The starting design is a 90-residue minibinder that lays its second and third helices against an NFACT RNA-binding domain-containing protein. Nothing here has been made or assayed: the structures and the effects on binding are all predictions.

Target: MEQFAKKLRDLFRHKKAIGWDDIFLLKIGRHFRFGKNKVIVGRNQLENQMIQEKKLEMDYIFEVPDCGSPFTLLQGPKTKKAVEMAARITARYSDNKDKVVLVKYGRNRPVKKILVTPAEQSEVDRLNLTL

Starting binder: MSREKYRMFRRKLREFERRMEELLRMYRAGEISAEEIEDEVIEDAIEFLEFIFEMAEFGELPEEDMDDVFEFLRMIRRFFREVRERDEER

A model of the two together, with the target as the first chain:
Amino acid sequence: MEQFAKKLRDLFRHKKAIGWDDIFLLKIGRHFRFGKNKVIVGRNQLENQMIQEKKLEMDYIFEVPDCGSPFTLLQGPKTKKAVEMAARITARYSDNKDKVVLVKYGRNRPVKKILVTPAEQSEVDRLNLTL
Amino acid sequence: MSREKYRMFRRKLREFERRMEELLRMYRAGEISAEEIEDEVIEDAIEFLEFIFEMAEFGELPEEDMDDVFEFLRMIRRFFREVRERDEER
């Protein structure tokens, strides 16, 4: 209840156009706030599929190839820093344990590539809306 | 959605609408703070959303319910917009 309330309050404070898909997404995945950006990370295969189905046209998607990987959405301005942070969070929750991880991303298809170090635990804890 | 569940949904939506109007009146009159009304609105919205989540299977709502859900979301968004605008004027 309190964790959902935090996500709901954050949503209504930051987003002008809110649809049912935005509300449903609050019930699944991990939710992070990075300034004007929202990052949503699937916890398992079912959540990844549901997040993919609820993706908005302008959202960027992220995944780590060739291993178990979350499906990640980036919402808000698509700056270099925002893309890097979303990729670093995606890498942290993937099965790839390398020091530097290749992450694929894009608006419709994950065809762009970025090399990142996975986000540190302290970073994801600070950004997590429900901690 | 069964006819009984739809009647309950419509009743809850009307109750929420009346509650929102009351809260906005109190806020405009200075009887509660912006933070207090946000907390009340979020608590009421969660109660309504839990009912909706019960009706929604696999994250989908029946098409006939979407207009009412959009009205619900517009009411909340209108509230947050009004509170933000008043804070900016102060």

The binder's I42, I46, L49, L73, I76 and F80 cover a hydrophobic patch that includes target F4, A5, L8, F12 and I23. At one end, binder I52, F53, L61 and V69 gather around target W20. At the other, binder E38 and D39 form salt bridges with target R13 and R9, respectively. Each mutant is built on, and compared with, the best design so far, called the template.

What does F53Y do, adding a hydroxyl to a helix 2 ring that rests against target F4, W20 and K27?

Result: Predicted affinity falls. The tyrosine keeps those neighbors and hydrogen bonds to the backbone of target I23, but that bond may not repay the cost of taking a hydroxyl out of water.

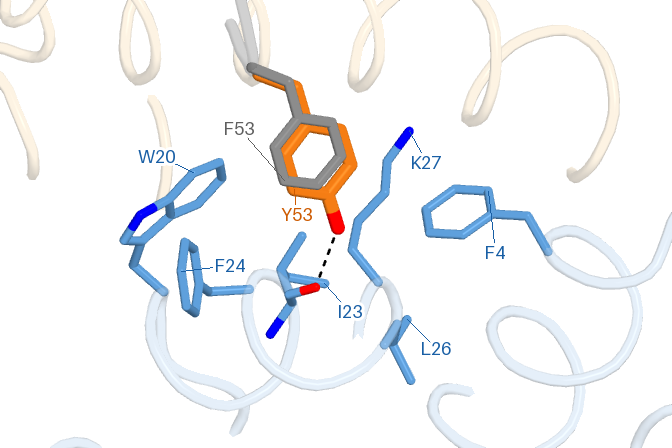
F53Y (old side chain gray, new orange) with target F4, W20, I23, F24, L26 and K27 (blue). The close-ups each come from a single predicted structure, whose polar contacts are dashed; some don't hold up in repeat predictions, and the text doesn't count them.

How about A34R/I52A/I76V? A34 has no lasting target contact, while I52 leans on target W20 and I76 on target F12.

Result: Predicted binding is about the same, so the template stays. Both smaller side chains still reach their partners, though opposing effects could be cancelling.

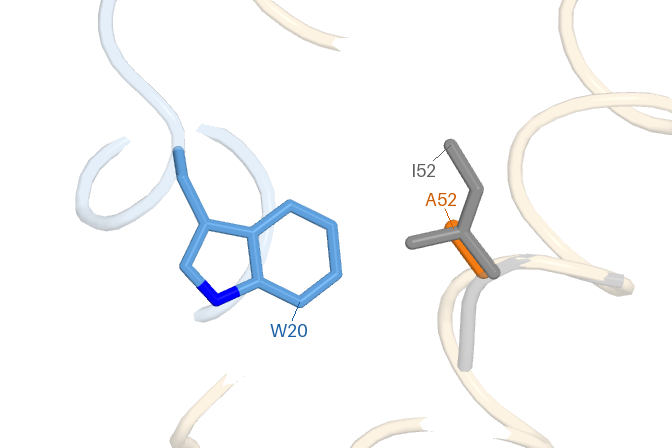
I52A beside target W20.

Does K12M matter, replacing a helix 1 lysine that lies outside the interface?

Result: The prediction hardly moves, and the mutation is not kept. Methionine finds no partner on the target either.

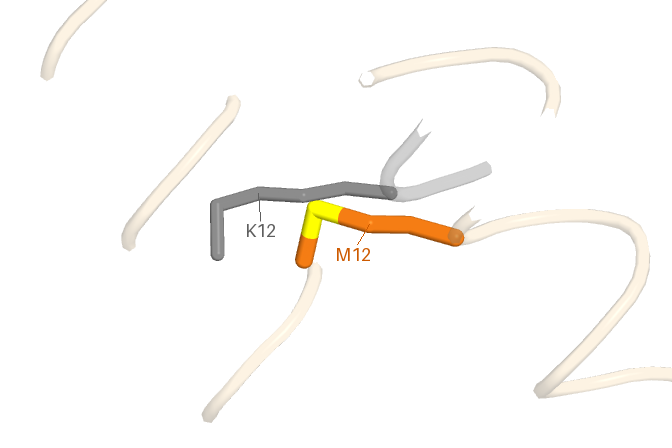
K12M, with no target residue near enough to show.

What happens when E35D/I46V shortens two helix 2 side chains? E35 has no regular partner, and I46 sits against target M1, F4 and A5.

Result: The pair is predicted to boost binding and enters the template. Valine keeps the same neighbors, D35 grazes target R9 and R13, and binder E38 gains a salt bridge to R9. Better charge pairing or an easier fit could be responsible.

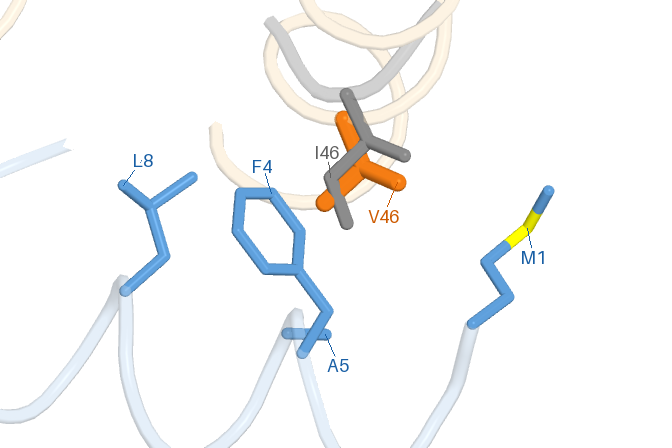
I46V with target M1, F4, A5 and L8.

What about the added bulk of A45L/I52F/F80Y? A45 just brushes target L8, I52 meets target W20, and F80 lies on target F12 and R13.

Result: This mutant comes out behind in the prediction. L45 now presses on target L8 and F12, and both new rings retain the old partners. Crowding or the added hydroxyl may outweigh the extra contact, but no single mutation can be blamed.

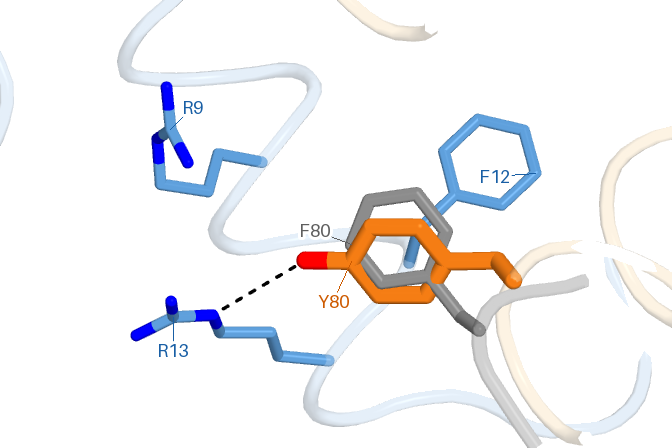
F80Y with target R9, F12 and R13.

How does E50A/F53Y fare? In the template, E50 lightly touches target M1, and F53 nestles among target F4, W20, I23 and K27.

Result: It is predicted to weaken binding. A50 loses touch with the target, and Y53 leaves F4, W20 and I23 to lie against target F24 and K27. Together with the single mutant, this suggests that the site suits a purely nonpolar ring.

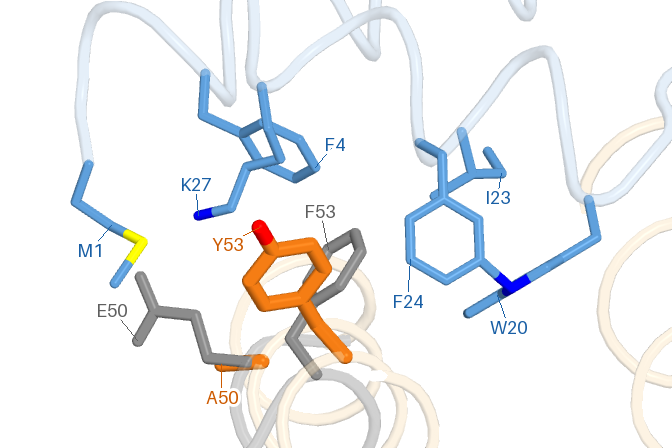
F53Y and E50A with target M1, F4, W20, I23, F24 and K27.

What if D39Q removes the charge that pairs with target R9?

Result: Predicted affinity holds roughly level, and the template is unchanged. Glutamine only skims the arginine. The salt bridge seems dispensable, perhaps because binder E38 also pairs with R9.

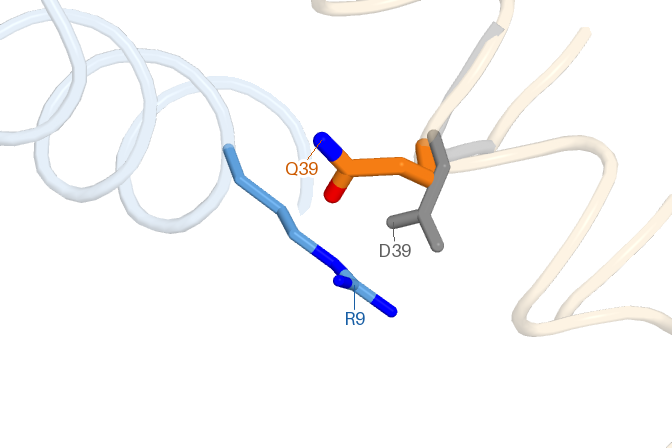
D39Q beside target R9.

What does I76V do alone, trimming a helix 3 residue that meets target F12?

Result: Predicted affinity rises, and V76 is carried forward. Valine still contacts F12 and may fit more comfortably beside the ring. Its earlier neutral showing came with other mutations and on a different template.

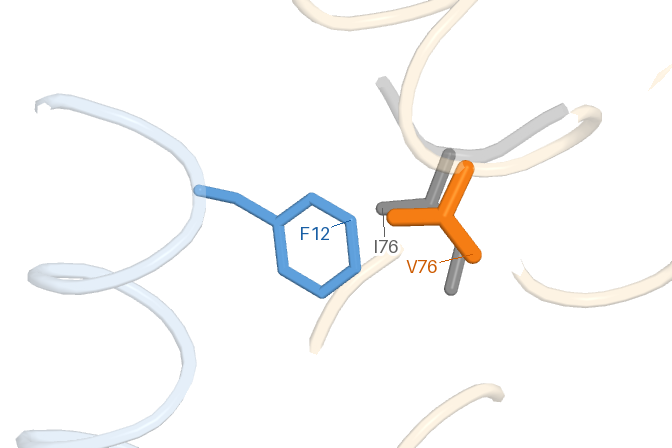
I76V beside target F12.

Where does A34R/I42V land? A34 is off the contact surface, whereas I42, on helix 2, is tucked against target A5, L8 and R9.

Result: The mutant is less likely to bind, by the model. R34 finds no partner, and V42 keeps the same neighbors, probably filling the space less well. Since A34R appeared earlier in a neutral mutant, the valine is the likelier cause.

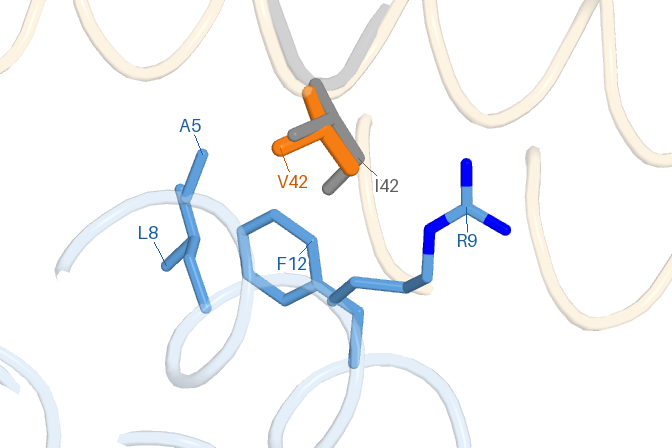
I42V with target A5, L8, R9 and F12.

And D39R/I42V, which combines that trim beside target A5, L8 and R9 with reversing the charge that pairs with R9?

Result: The combination is predicted to diminish binding. V42 retains its neighbors, while R39 makes only glancing contact with target R9 and binder D35 picks up a salt bridge to it. Looser packing, charge repulsion or both could be at work.

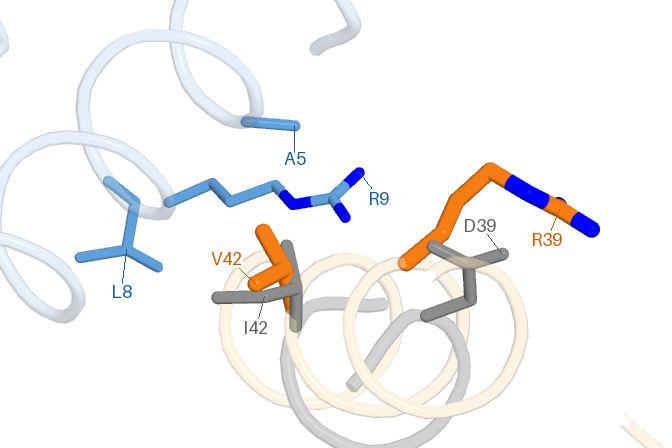
I42V and D39R with target A5, L8 and R9.

What comes of E38D/R84Q? E38 lies along target R9 and forms salt bridges with R9 and R13, while R84, on helix 3, holds a positive charge near target R13.

Result: Predicted affinity falls. D38 keeps both salt bridges but no longer lies along R9, and Q84 just reaches R13. Removing a like charge would not be expected to hurt, so the shorter acid is the suspect, though it is never tried alone.

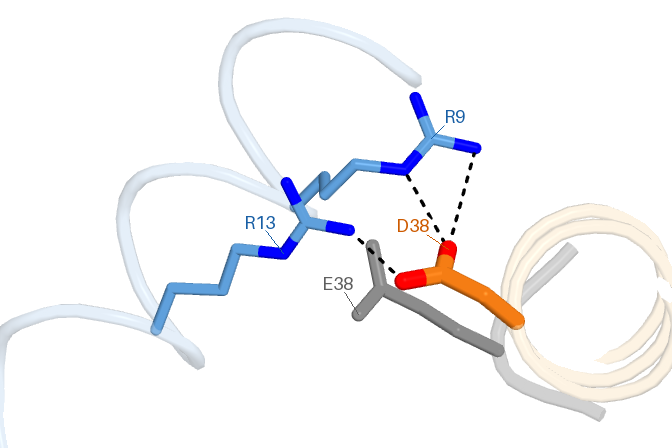
E38D with target R9 and R13.

Does anything change with E43Q, which neutralizes a helix 2 glutamate that has no persistent target contact?

Result: The mutant comes out ahead in the prediction and becomes the template. Glutamine does not engage the target either, so the contacts leave this gain unexplained.

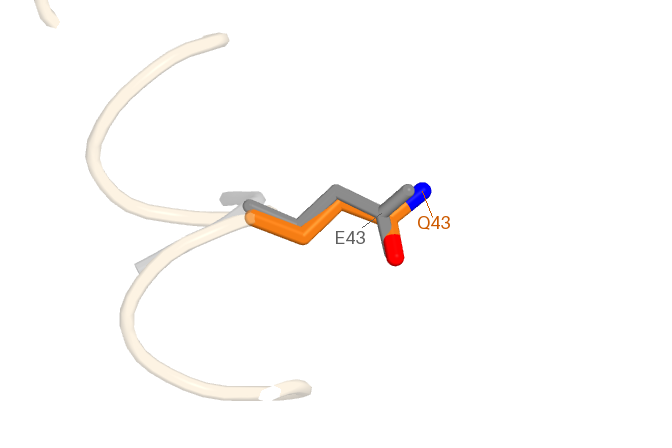
E43Q, with no target residue close enough to draw.

What is the effect of D39M/L49I/R84Y? D39 pairs with target R9, L49 rests on target F4, L8 and I23, and R84 still sits near target R13.

Result: The trio is predicted to strengthen binding, and all three join the template. I49 adds target W20 to its neighbors, Y84 brushes target R13, and M39 has no stable contact. Broader packing and less repulsion may outweigh the losses, which include the salt bridges from binder D39 and E38 to target R9. The credit cannot be divided among the mutations.

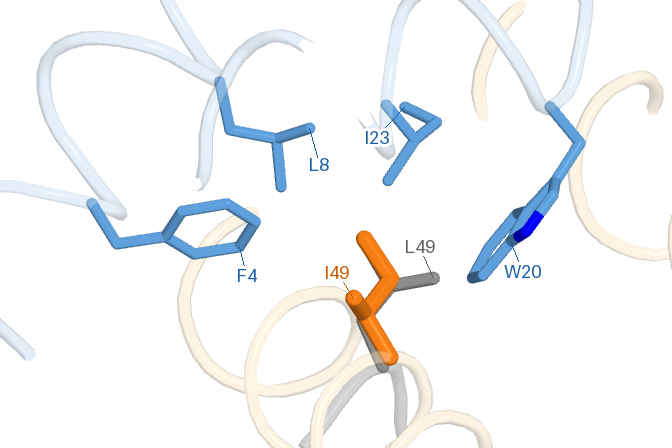
L49I with target F4, L8, W20 and I23.

How about R3Q, which removes a helix 1 charge that has no partner on the target?

Result: Predicted binding is essentially unchanged, and the template keeps R3. The glutamine also stays clear of the interface.

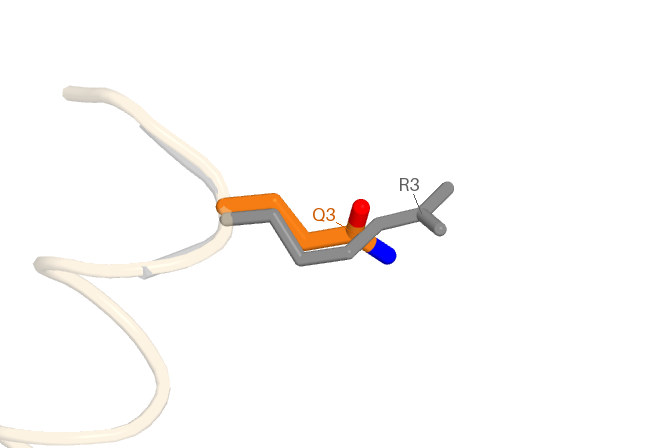
R3Q, with no target residue in drawing range.

What does E88A do near the end of helix 3, where the glutamate makes no sustained target contact?

Result: The mutant is about level with the template in the prediction and is set aside. Alanine makes no contact either, so removing an acid outside the interface does not appear to help everywhere.

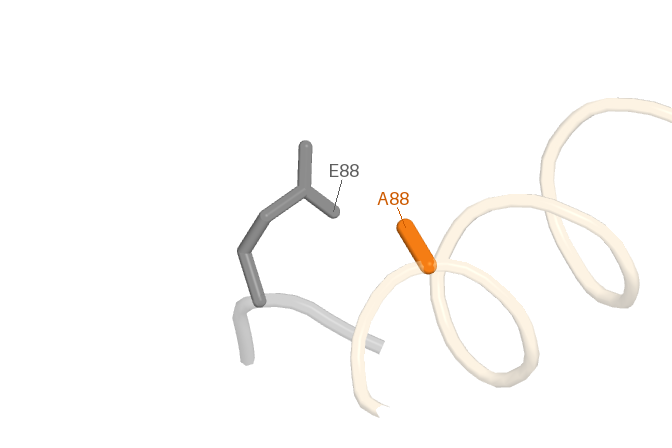
E88A, with the old binder laid onto the new pose and no target residue near enough to show.

How does M20A/I42V do? M20, on helix 1, does not engage the target, and I42 still sits on target A5, L8 and R9.

Result: It comes out behind in the prediction. A20 remains off the interface, while V42 loses target L8, again suggesting an underfilled site. Losing the methionine could also affect the binder's own fold.

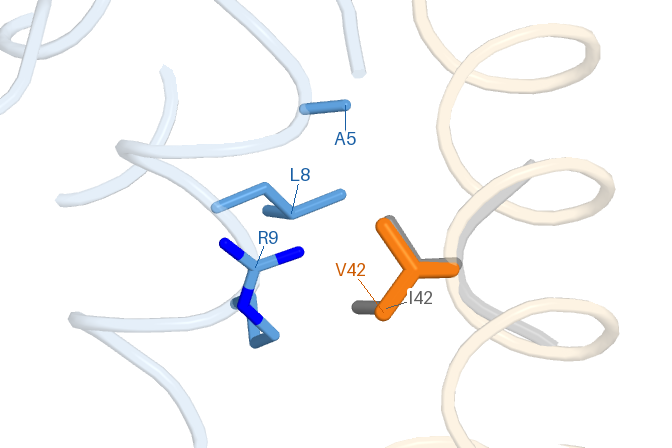
I42V with target A5, L8 and R9.

The best design carries E35D/D39M/E43Q/I46V/L49I/I76V/R84Y. It comes out far ahead of the start in the prediction, with a confidently modelled interface.

Final binder: MSREKYRMFRRKLREFERRMEELLRMYRAGEISADEIEMEVIQDAVEFIEFIFEMAEFGELPEEDMDDVFEFLRMVRRFFREVYERDEER

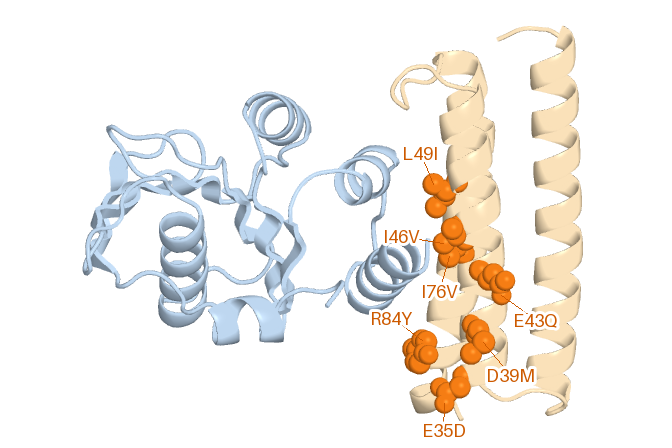
The final complex, with the target pale blue, the binder pale orange and side chains that differ from the start as orange spheres.

For this target, the predictions favor a closely fitted hydrophobic face. On helix 2, that means isoleucine at 42 against target A5, L8 and R9, and phenylalanine at 53 against target W20, F24 and K27. The branched V46 and I49 cover target F4, though each arrives alongside other mutations. On helix 3, valine is preferred to isoleucine at 76, where it shares target F12 with binder F80. Binder L73 covers target I18, G19 and I23, and binder R77 hydrogen bonds to the backbone of target K16. The binder's nonpolar I52, L61, M66 and V69 complete the cluster around target W20.

Near the target's arginines, the predictions favor keeping glutamate at binder position 38, while the acid at 39 and the arginine at 84 appear expendable. They argue against tyrosine at 53, against enlarging 45, 52 and 80 together, and probably against valine at 42, which is never tried alone but falls behind in every combination.